Side-chain replacements in a minibinder against an Acb2/Tad1 hairpin domain

The surface this binder covers on its target, an Acb2/Tad1 hairpin domain-containing protein, is formed by two helices and the loops beside them. It offers methionine, leucine and alanine side chains for nonpolar packing, interspersed with polar and charged groups. The starting design was a 69-residue minibinder with three helices. All structures were modelled, and whether a replacement strengthened, weakened or preserved binding was decided by computation, not by measurement.

Target sequence: MDNQHRKIKGYRELSQAEIDLMNEIKAKGAELDELITKLHASQDAITNEFGTGDAEPRRWISIGKTHLQQGLMALTRAVAKPEFF

Starting binder sequence: GDDDDEEERRLLREAERAAEAYLRSLEGDDDAADEAWSFFTSNLDLNTPEGRRAFDRFWRVFEELLRAQ

Predicted structure:
Amino acid sequence: MDNQHRKIKGYRELSQAEIDLMNEIKAKGAELDELITKLHASQDAITNEFGTGDAEPRRWISIGKTHLQQGLMALTRAVAKPEFF
Amino acid sequence: GDDDDEEERRLLREAERAAEAYLRSLEGDDDAADEAWSFFTSNLDLNTPEGRRAFDRFWRVFEELLRAQ
Repeated sequence: MDNQHRKIKGYRELSQAEIDLMNEIKAKGAELDELITKLHASQDAITNEFGTGDAEPRRWISIGKTHLQQGLMALTRAVAKPEFF
Repeated sequence: GDDDDEEERRLLREAERAAEAYLRSLEGDDDAADEAWSFFTSNLDLNTPEGRRAFDRFWRVFEELLRAQ
């Protein structure tokens, strides 16, 4: 065995179904990243048209982005089923 | 070879840093959430054995950090 498998007992094999679920989660994350970009662009358009913007909407977009990222990572943890050796 | 081993060691170090960042994000660090998520989107290829090992390392380190608290 080469060094890339450092400890065969040291990692958990994901089933193909679990890999597919993880890839679905990543794909949903990309869609949400796109939505966050659109929300920022909407705020940028307000600033360009009116010469100033309210900081509160941008703050809430950032908070929402963080919650979504954390939620998606929590979902990957549910699939991972951590094990110890 | 040597290049493959070094690349996987780098990926495992990235996974460890991302696990630390994920824990910090749960404690309220928004920039850390972005750091942890970037690892999943940019560094992790679950279609490869290396990616699956890095994914396992991420969660193992996260669990170790939780227990150390």

Each trial was made on the running best, initially the starting design. Target residues are always identified as such, and all others belong to the binder.

1. Glu8Asp shortened an acidic side chain in helix 1 that had no lasting contact with the target. Relative to the running best, it was predicted to be neutral for binding, and it was not kept. Asp8 also stayed off the interface, so keeping the charge while trimming the chain probably mattered little.

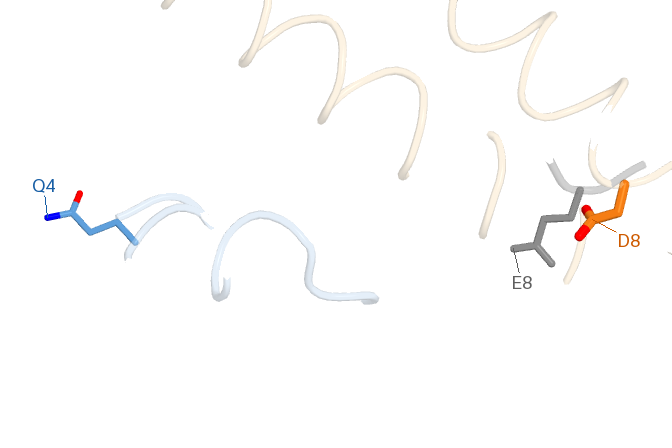
Glu8Asp is shown with target Gln4, with the old side chain in gray, the new one in orange and the target in blue. Dashes in these pictures mark polar contacts in a single prediction; the text goes by what most predictions agree on, which may be fewer bonds.

2. Phe40Tyr and Trp59Gly changed two aromatic residues. Phe40, in helix 2, had rested against target Met73 and Thr76 and made a backbone hydrogen bond to target Lys26, while Trp59, in helix 3, had covered target Met73 and Arg77. Afterward, the binder was expected to hold the target more loosely than the running best did. No reliable bound arrangement emerged. Losing the large indole ring is a plausible cause, but its effect could not be separated from that of the added hydroxyl.

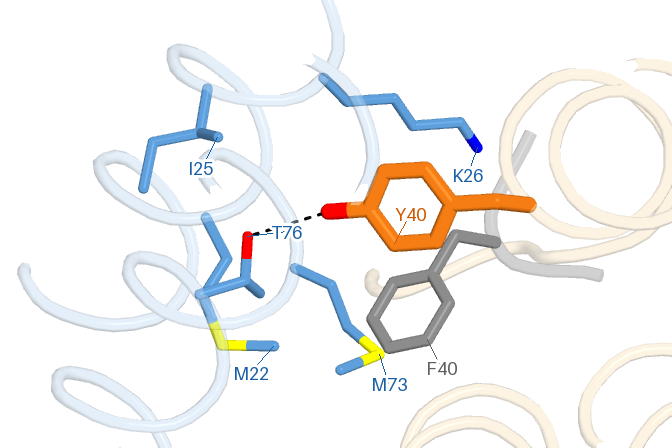
Phe40Tyr is shown with target Met22, Lys26, Met73 and Thr76.

3. Ser25Asn, Leu44Tyr and Phe55Tyr came together. Ser25 in helix 1 had hydrogen-bonded to target Gln70, and the backbone of loop residue Leu44 to target Lys26. Phe55 in helix 3 had nestled among target Leu14, Met22, Thr76 and Ala80. Judged against the running best, the variant's computed hold was looser. Its placement was too uncertain to read contacts from, although each replacement added bulk where there may have been little room.

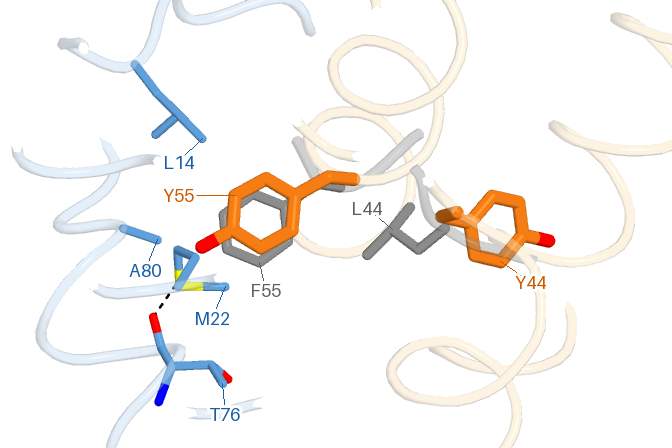
Phe55Tyr and Leu44Tyr are shown with target Leu14, Met22, Thr76 and Ala80.

4. Trp37Tyr was combined with Phe55Thr and Leu66Ile. Trp37 in helix 2 had lain against target Gly29, Gln69, Leu72 and Met73. In helix 3, Phe55 had occupied the patch around target Met22, and Leu66 had no regular partner. Introduced into the running best, the set produced a predicted gain in binding and was carried forward. Tyr37 hydrogen-bonded to target Asp33 and the backbone of target Gly29 while still contacting target Gln69 and Leu72. Neither Thr55 nor Ile66 engaged the target. A phenol seems well suited to this partly polar site, though no trial tested Trp37Tyr alone.

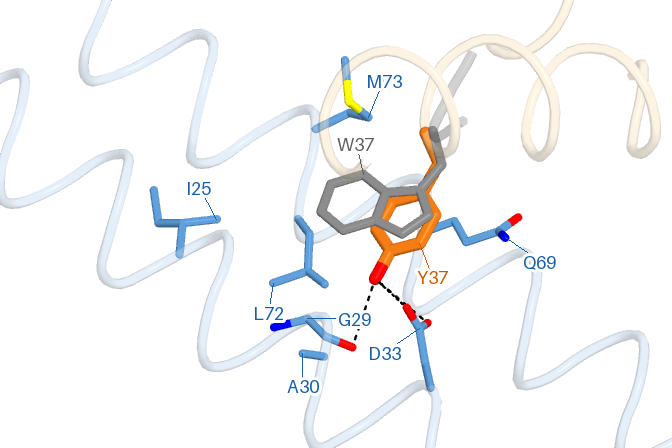
Trp37Tyr is shown with target Gly29, Asp33, Gln69, Leu72 and Met73.

5. Trp59Gly and Val61Arg both fell in helix 3. Trp59 had by now spread across target Met73, Thr76, Arg77 and Ala80, whereas Val61 made no persistent contact. Relative to the running best, the pair was predicted to be highly detrimental to binding. The complex could not be modelled with confidence. Glycine removes all side-chain packing and tends to destabilize helices, which may explain the loss, although Arg61 could have contributed.

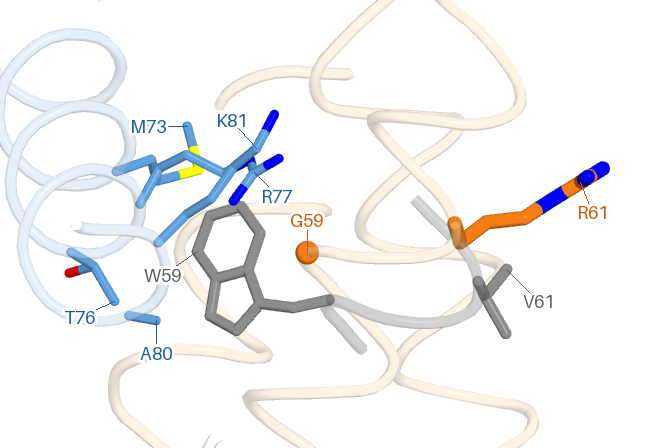
Trp59Gly and Val61Arg are shown with target Met73, Thr76, Arg77 and Ala80.

6. Phe40Ala, Glu63Leu and Ile66Leu were tried together. Phe40 had leaned on target Met73 and Thr76, Glu63 in helix 3 had only grazed target Phe84, and Ile66 had no steady partner. After these replacements, the binder was expected to hold on far more loosely than the running best. There was no dependable pose to inspect. Since position 66 merely regained its original leucine, suspicion falls mainly on the lost ring at 40 or the lost charge at 63.

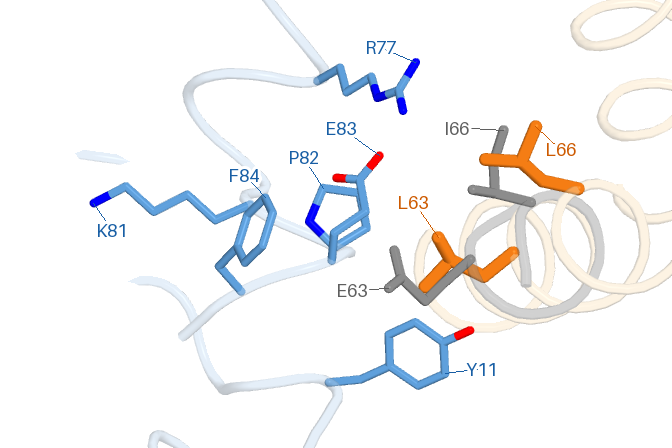
Glu63Leu and Ile66Leu are shown with target Arg77, Pro82, Glu83 and Phe84.

7. Arg53Tyr, Arg60Ser and Phe62Gln altered helix 3. Arg53 had brushed target Tyr11, and Phe62 had lain against target Arg77. Arg60 had hydrogen-bonded to the backbone of target Lys9 and Gly10 and touched target Tyr11. Compared with the running best, the variant's predicted hold was much looser. Its binding geometry remained unresolved. Serine is probably too short to reach the target loop as arginine did, but the damage cannot be assigned to one replacement.

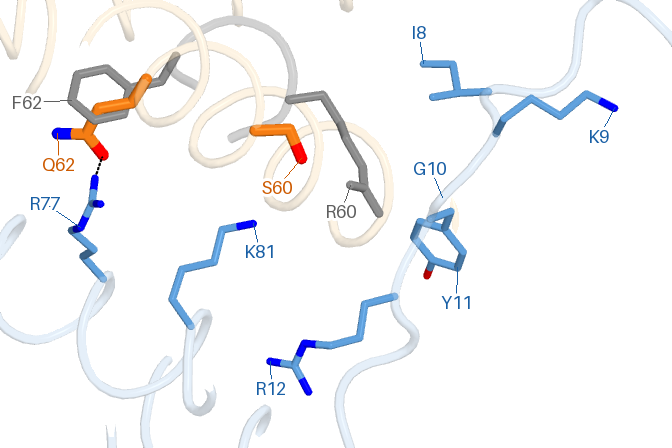
Arg60Ser and Phe62Gln are shown with target Lys9, Gly10, Tyr11 and Arg77.

8. Phe40Ala was paired with Leu44Lys. The Phe40 ring had met target Met73 and Thr76, and the Leu44 backbone had bonded to target Lys26. Placed in the running best, the pair produced a large loss in computed binding. No trustworthy complex resulted. Every variant lacking Phe40 had fared poorly, which suggests that the ring mattered, though it was never changed alone. Lys44 may also have been repelled by target Lys26.

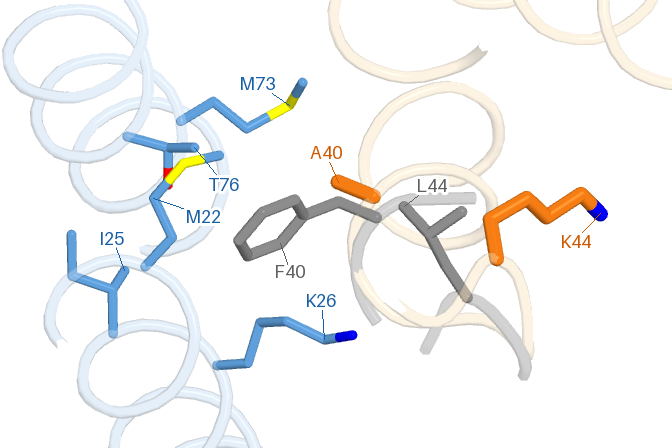
Phe40Ala and Leu44Lys are shown with target Met22, Lys26, Met73 and Thr76.

9. Leu44Ile and Leu46Phe changed the loop between helices 2 and 3, where Leu44 had its backbone bond to target Lys26 and Leu46 touched target Met22 and Asn23. Relative to the running best, the pair was predicted to benefit binding, and both replacements were kept. Ile44 preserved the backbone bond, Phe46 settled against target Met22, and Arg52 picked up target Leu14. Aromatic rings often pair favorably with methionine, a possible explanation that this trial alone could not establish.

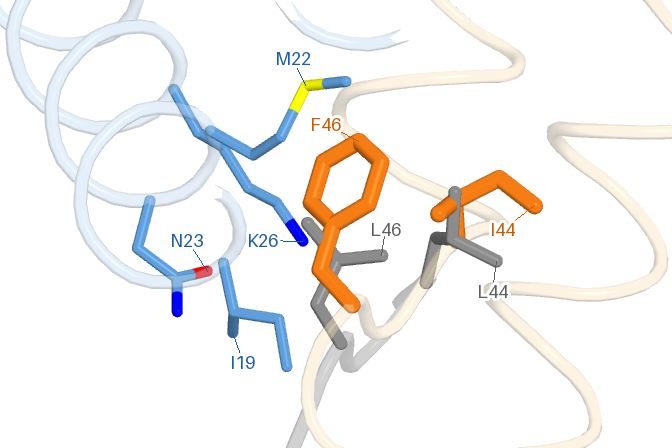
Leu46Phe and Leu44Ile are shown with target Ile19, Met22, Asn23 and Lys26.

10. Thr41Tyr and Trp59Thr added a ring to helix 2 and removed one from helix 3. Thr41 had scarcely reached target Lys26, while Trp59 had rested on target Arg77 and Pro82. Afterward, the modelled binder held the target far more loosely than the running best did. Tyr41 contacted target Ile25, Lys26 and Leu72 and hydrogen-bonded to target Thr76 and the target Leu72 backbone, but Thr59 retained only target Pro82. Either the new contacts could not make up for the indole, or the tyrosine itself disturbed the fit.

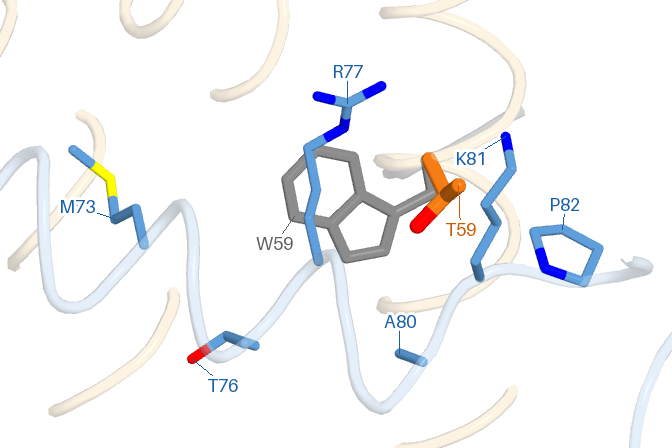
Trp59Thr is shown with target Met73, Arg77, Ala80 and Pro82.

11. Tyr22Leu and Glu27Asn, both in helix 1, accompanied Trp59Gly. Tyr22 had touched target Met73, Glu27 had no stable contact, and Trp59 had covered target Arg77 and Pro82. Judged against the running best, the variant's expected hold was looser. Leu22 still reached target Met73 and Asn27 remained unengaged, while Gly59 only skimmed target Arg77. The missing tryptophan was therefore the likeliest cause.

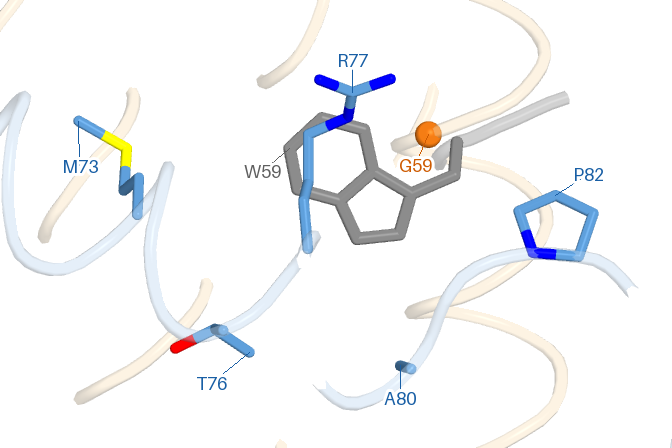
Trp59Gly is shown with target Met73, Thr76, Arg77 and Pro82.

12. Thr41Ser removed a methyl group from a residue in glancing contact with target Lys26. Introduced into the running best, it produced no appreciable change in predicted binding and was not adopted. Ser41 made the same faint contact and nothing shifted elsewhere, so the methyl group apparently contributed little.

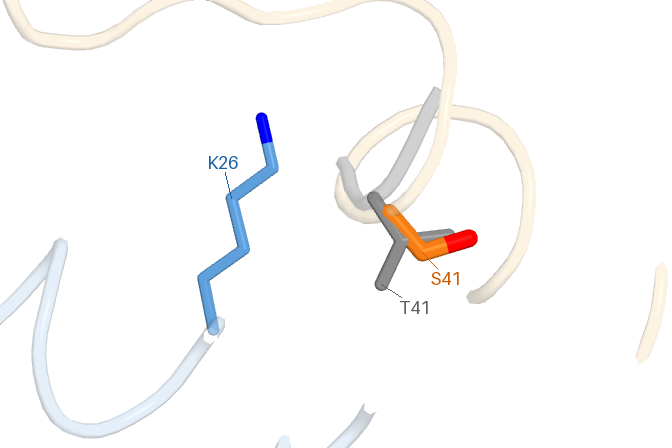
Thr41Ser is shown with target Lys26.

13. Arg60Thr and Phe62Gly replaced residues that had lain against target Gly10 and Arg77, respectively. Relative to the running best, the pair was computed to be detrimental to binding. Thr60 formed a hydrogen bond to target Lys81 instead, Gly62 made no lasting contact, and Trp59 lost target Pro82. The new bond probably did not repay the lost packing, and glycine may have loosened the helix.

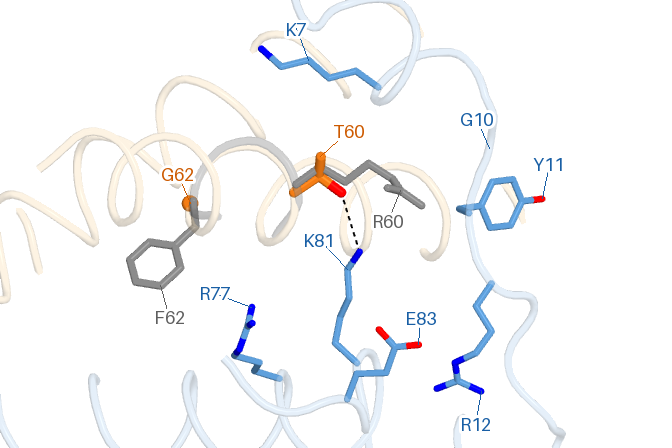
Arg60Thr and Phe62Gly are shown with target Gly10, Tyr11, Arg77 and Lys81.

14. Trp59Gly was made alone, removing the ring that lay on target Arg77 and Pro82. After this replacement, the binder was predicted to grip more loosely than the running best. Gly59 hardly reached target Arg77, and neighboring Phe58 lost target Met73. New contacts from Tyr22 and Leu26 to target Gln70 evidently did not compensate. This isolated the value of Trp59, which probably came from both its broad packing surface and its better helix propensity.

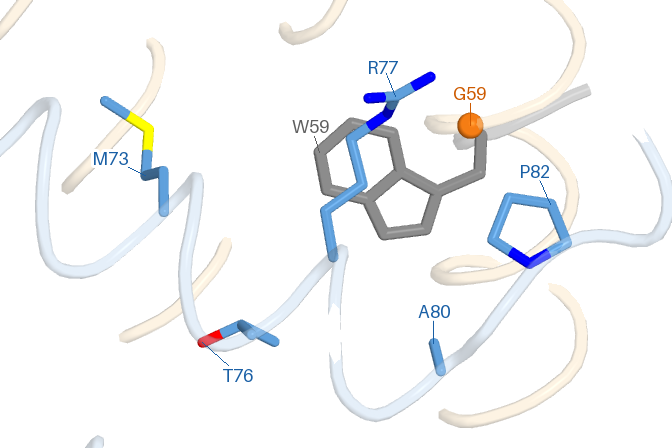
Trp59Gly is shown with target Met73, Arg77, Ala80 and Pro82.

15. Phe46Leu returned the original leucine to the loop position that touched target Met22, leaving Ile44 in place. Against the running best, the variant's computed hold was looser. Leu46 still met target Met22, but Arg52 lost target Leu14. This pointed to Phe46 as the useful replacement in trial 9, perhaps because its larger surface seated the loop better.

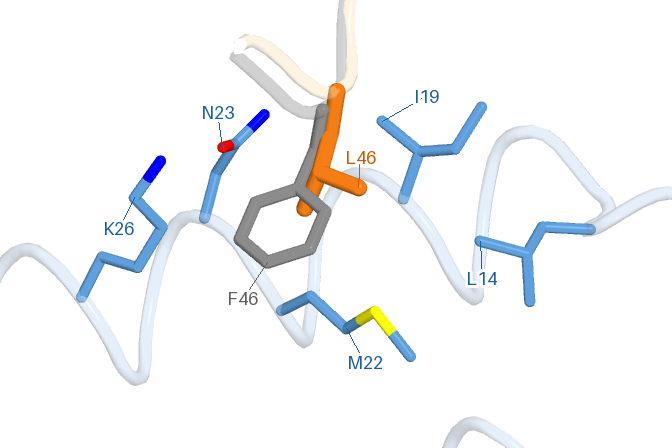
Phe46Leu is shown with target Leu14, Ile19, Met22, Asn23 and Lys26.

16. Thr55Phe restored the original ring in helix 3, where threonine had made no sustained contact. Introduced into the running best, it produced a gain in predicted binding and was carried forward. Phe55 packed against target Met22, Thr76 and Ala80, and Tyr22 gained a hydrogen bond to the backbone of target Gln70. Refilling this largely nonpolar patch was the likely reason. Trial 4 may thus have succeeded despite Phe55Thr, since a favorable combination can conceal a costly member.

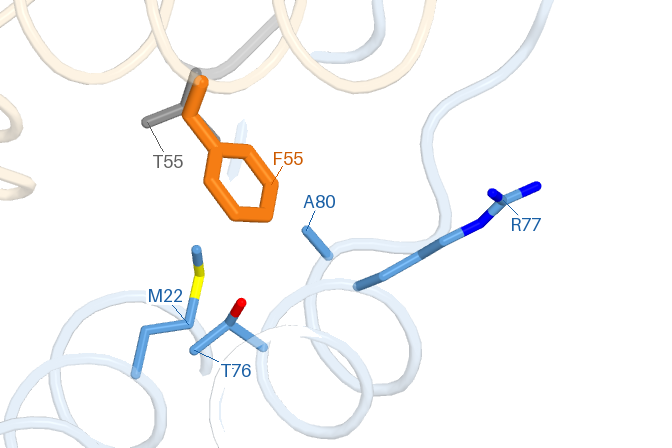
Thr55Phe is shown with target Met22, Thr76, Arg77 and Ala80.

17. Phe46Leu was repeated with Phe55 present. In this setting, Phe46 had reached target Met22, Asn23, Lys26 and Thr76. Afterward, the binder was expected to hold on far more loosely than the running best. Leu46 kept only target Met22, and Tyr22 and Ser25 lost hydrogen bonds to target Gln70. The penalty exceeded that in trial 15, plausibly because the ring now had more packing to lose.

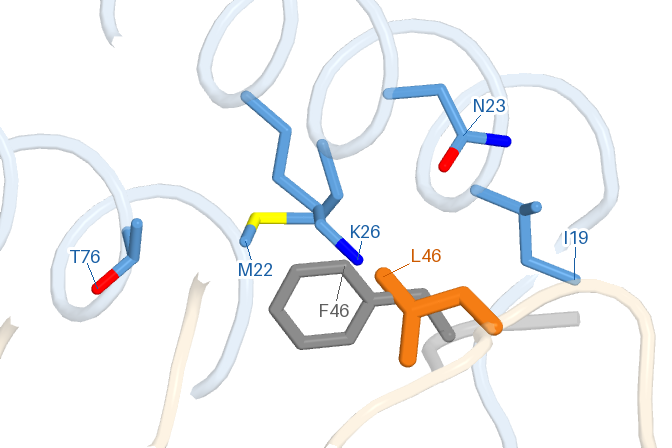
Phe46Leu is shown with target Met22, Asn23, Lys26 and Thr76.

18. Phe55Tyr and Phe58Trp enlarged two rings in helix 3. Phe55 had sat against target Met22, Thr76 and Ala80, and Phe58 had lightly touched target Met73. Judged against the running best, the variant's predicted hold was much looser. Tyr55 kept those partners and hydrogen-bonded to the backbone of target Thr76, while Trp58 contacted target Met73 and Arg77. However, Trp59 lost target Met73 and Phe84, and Glu63 also lost target Phe84. The larger rings may have displaced Trp59, or burying the hydroxyl may have been costly, but the two replacements were not separated.

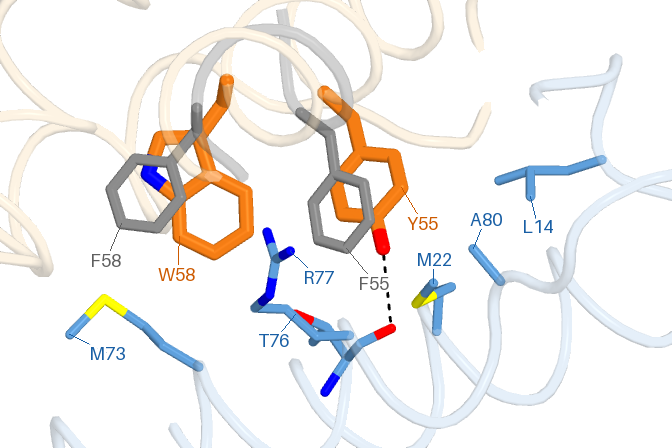
Phe55Tyr and Phe58Trp are shown with target Met22, Met73, Thr76, Arg77 and Ala80.

The best design overall came from trial 16. It differed from the start by Trp37Tyr, Leu44Ile, Leu46Phe and Leu66Ile, had a confidently modelled interface, and was predicted to bind far better than the starting design.

Final binder sequence: GDDDDEEERRLLREAERAAEAYLRSLEGDDDAADEAYSFFTSNIDFNTPEGRRAFDRFWRVFEELIRAQ

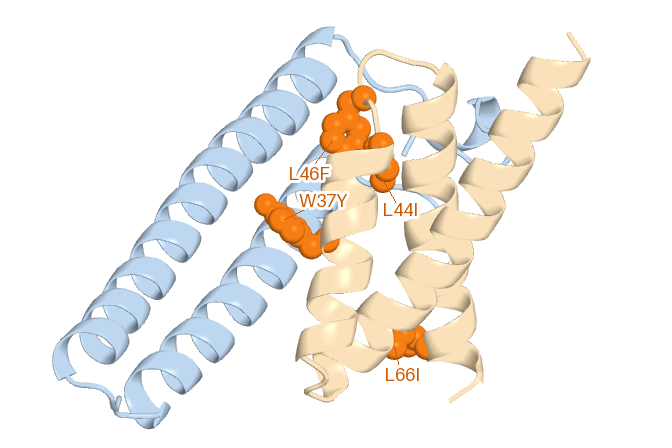
The final complex is shown with the target in pale blue, the binder in pale orange and the side chains that differ from the start as orange spheres.

For this target, the predictions favor a set of well-fitted aromatic side chains. Single replacements support Phe46 against target Met22, Asn23 and Lys26, Phe55 against target Met22, Thr76 and Ala80, and Trp59 over target Arg77 and Pro82. Evidence from combined replacements also favors Phe40 beside target Met73, a tyrosine at 37 that can hydrogen-bond to target Asp33, and a long arginine at 60 reaching the loop at target Gly10. Salt bridges from Asp34 to target Lys65 and from Glu63 to target Arg77 accompanied this packing, as did hydrogen bonding from Ser25 to target Gln70, though none was tested alone. Positions 8 and 41 tolerated conservative replacements. The predictions argue against shrinking the aromatic anchors, putting glycine in helix 3, or enlarging positions 55 and 58 together, even when the change brings new contacts.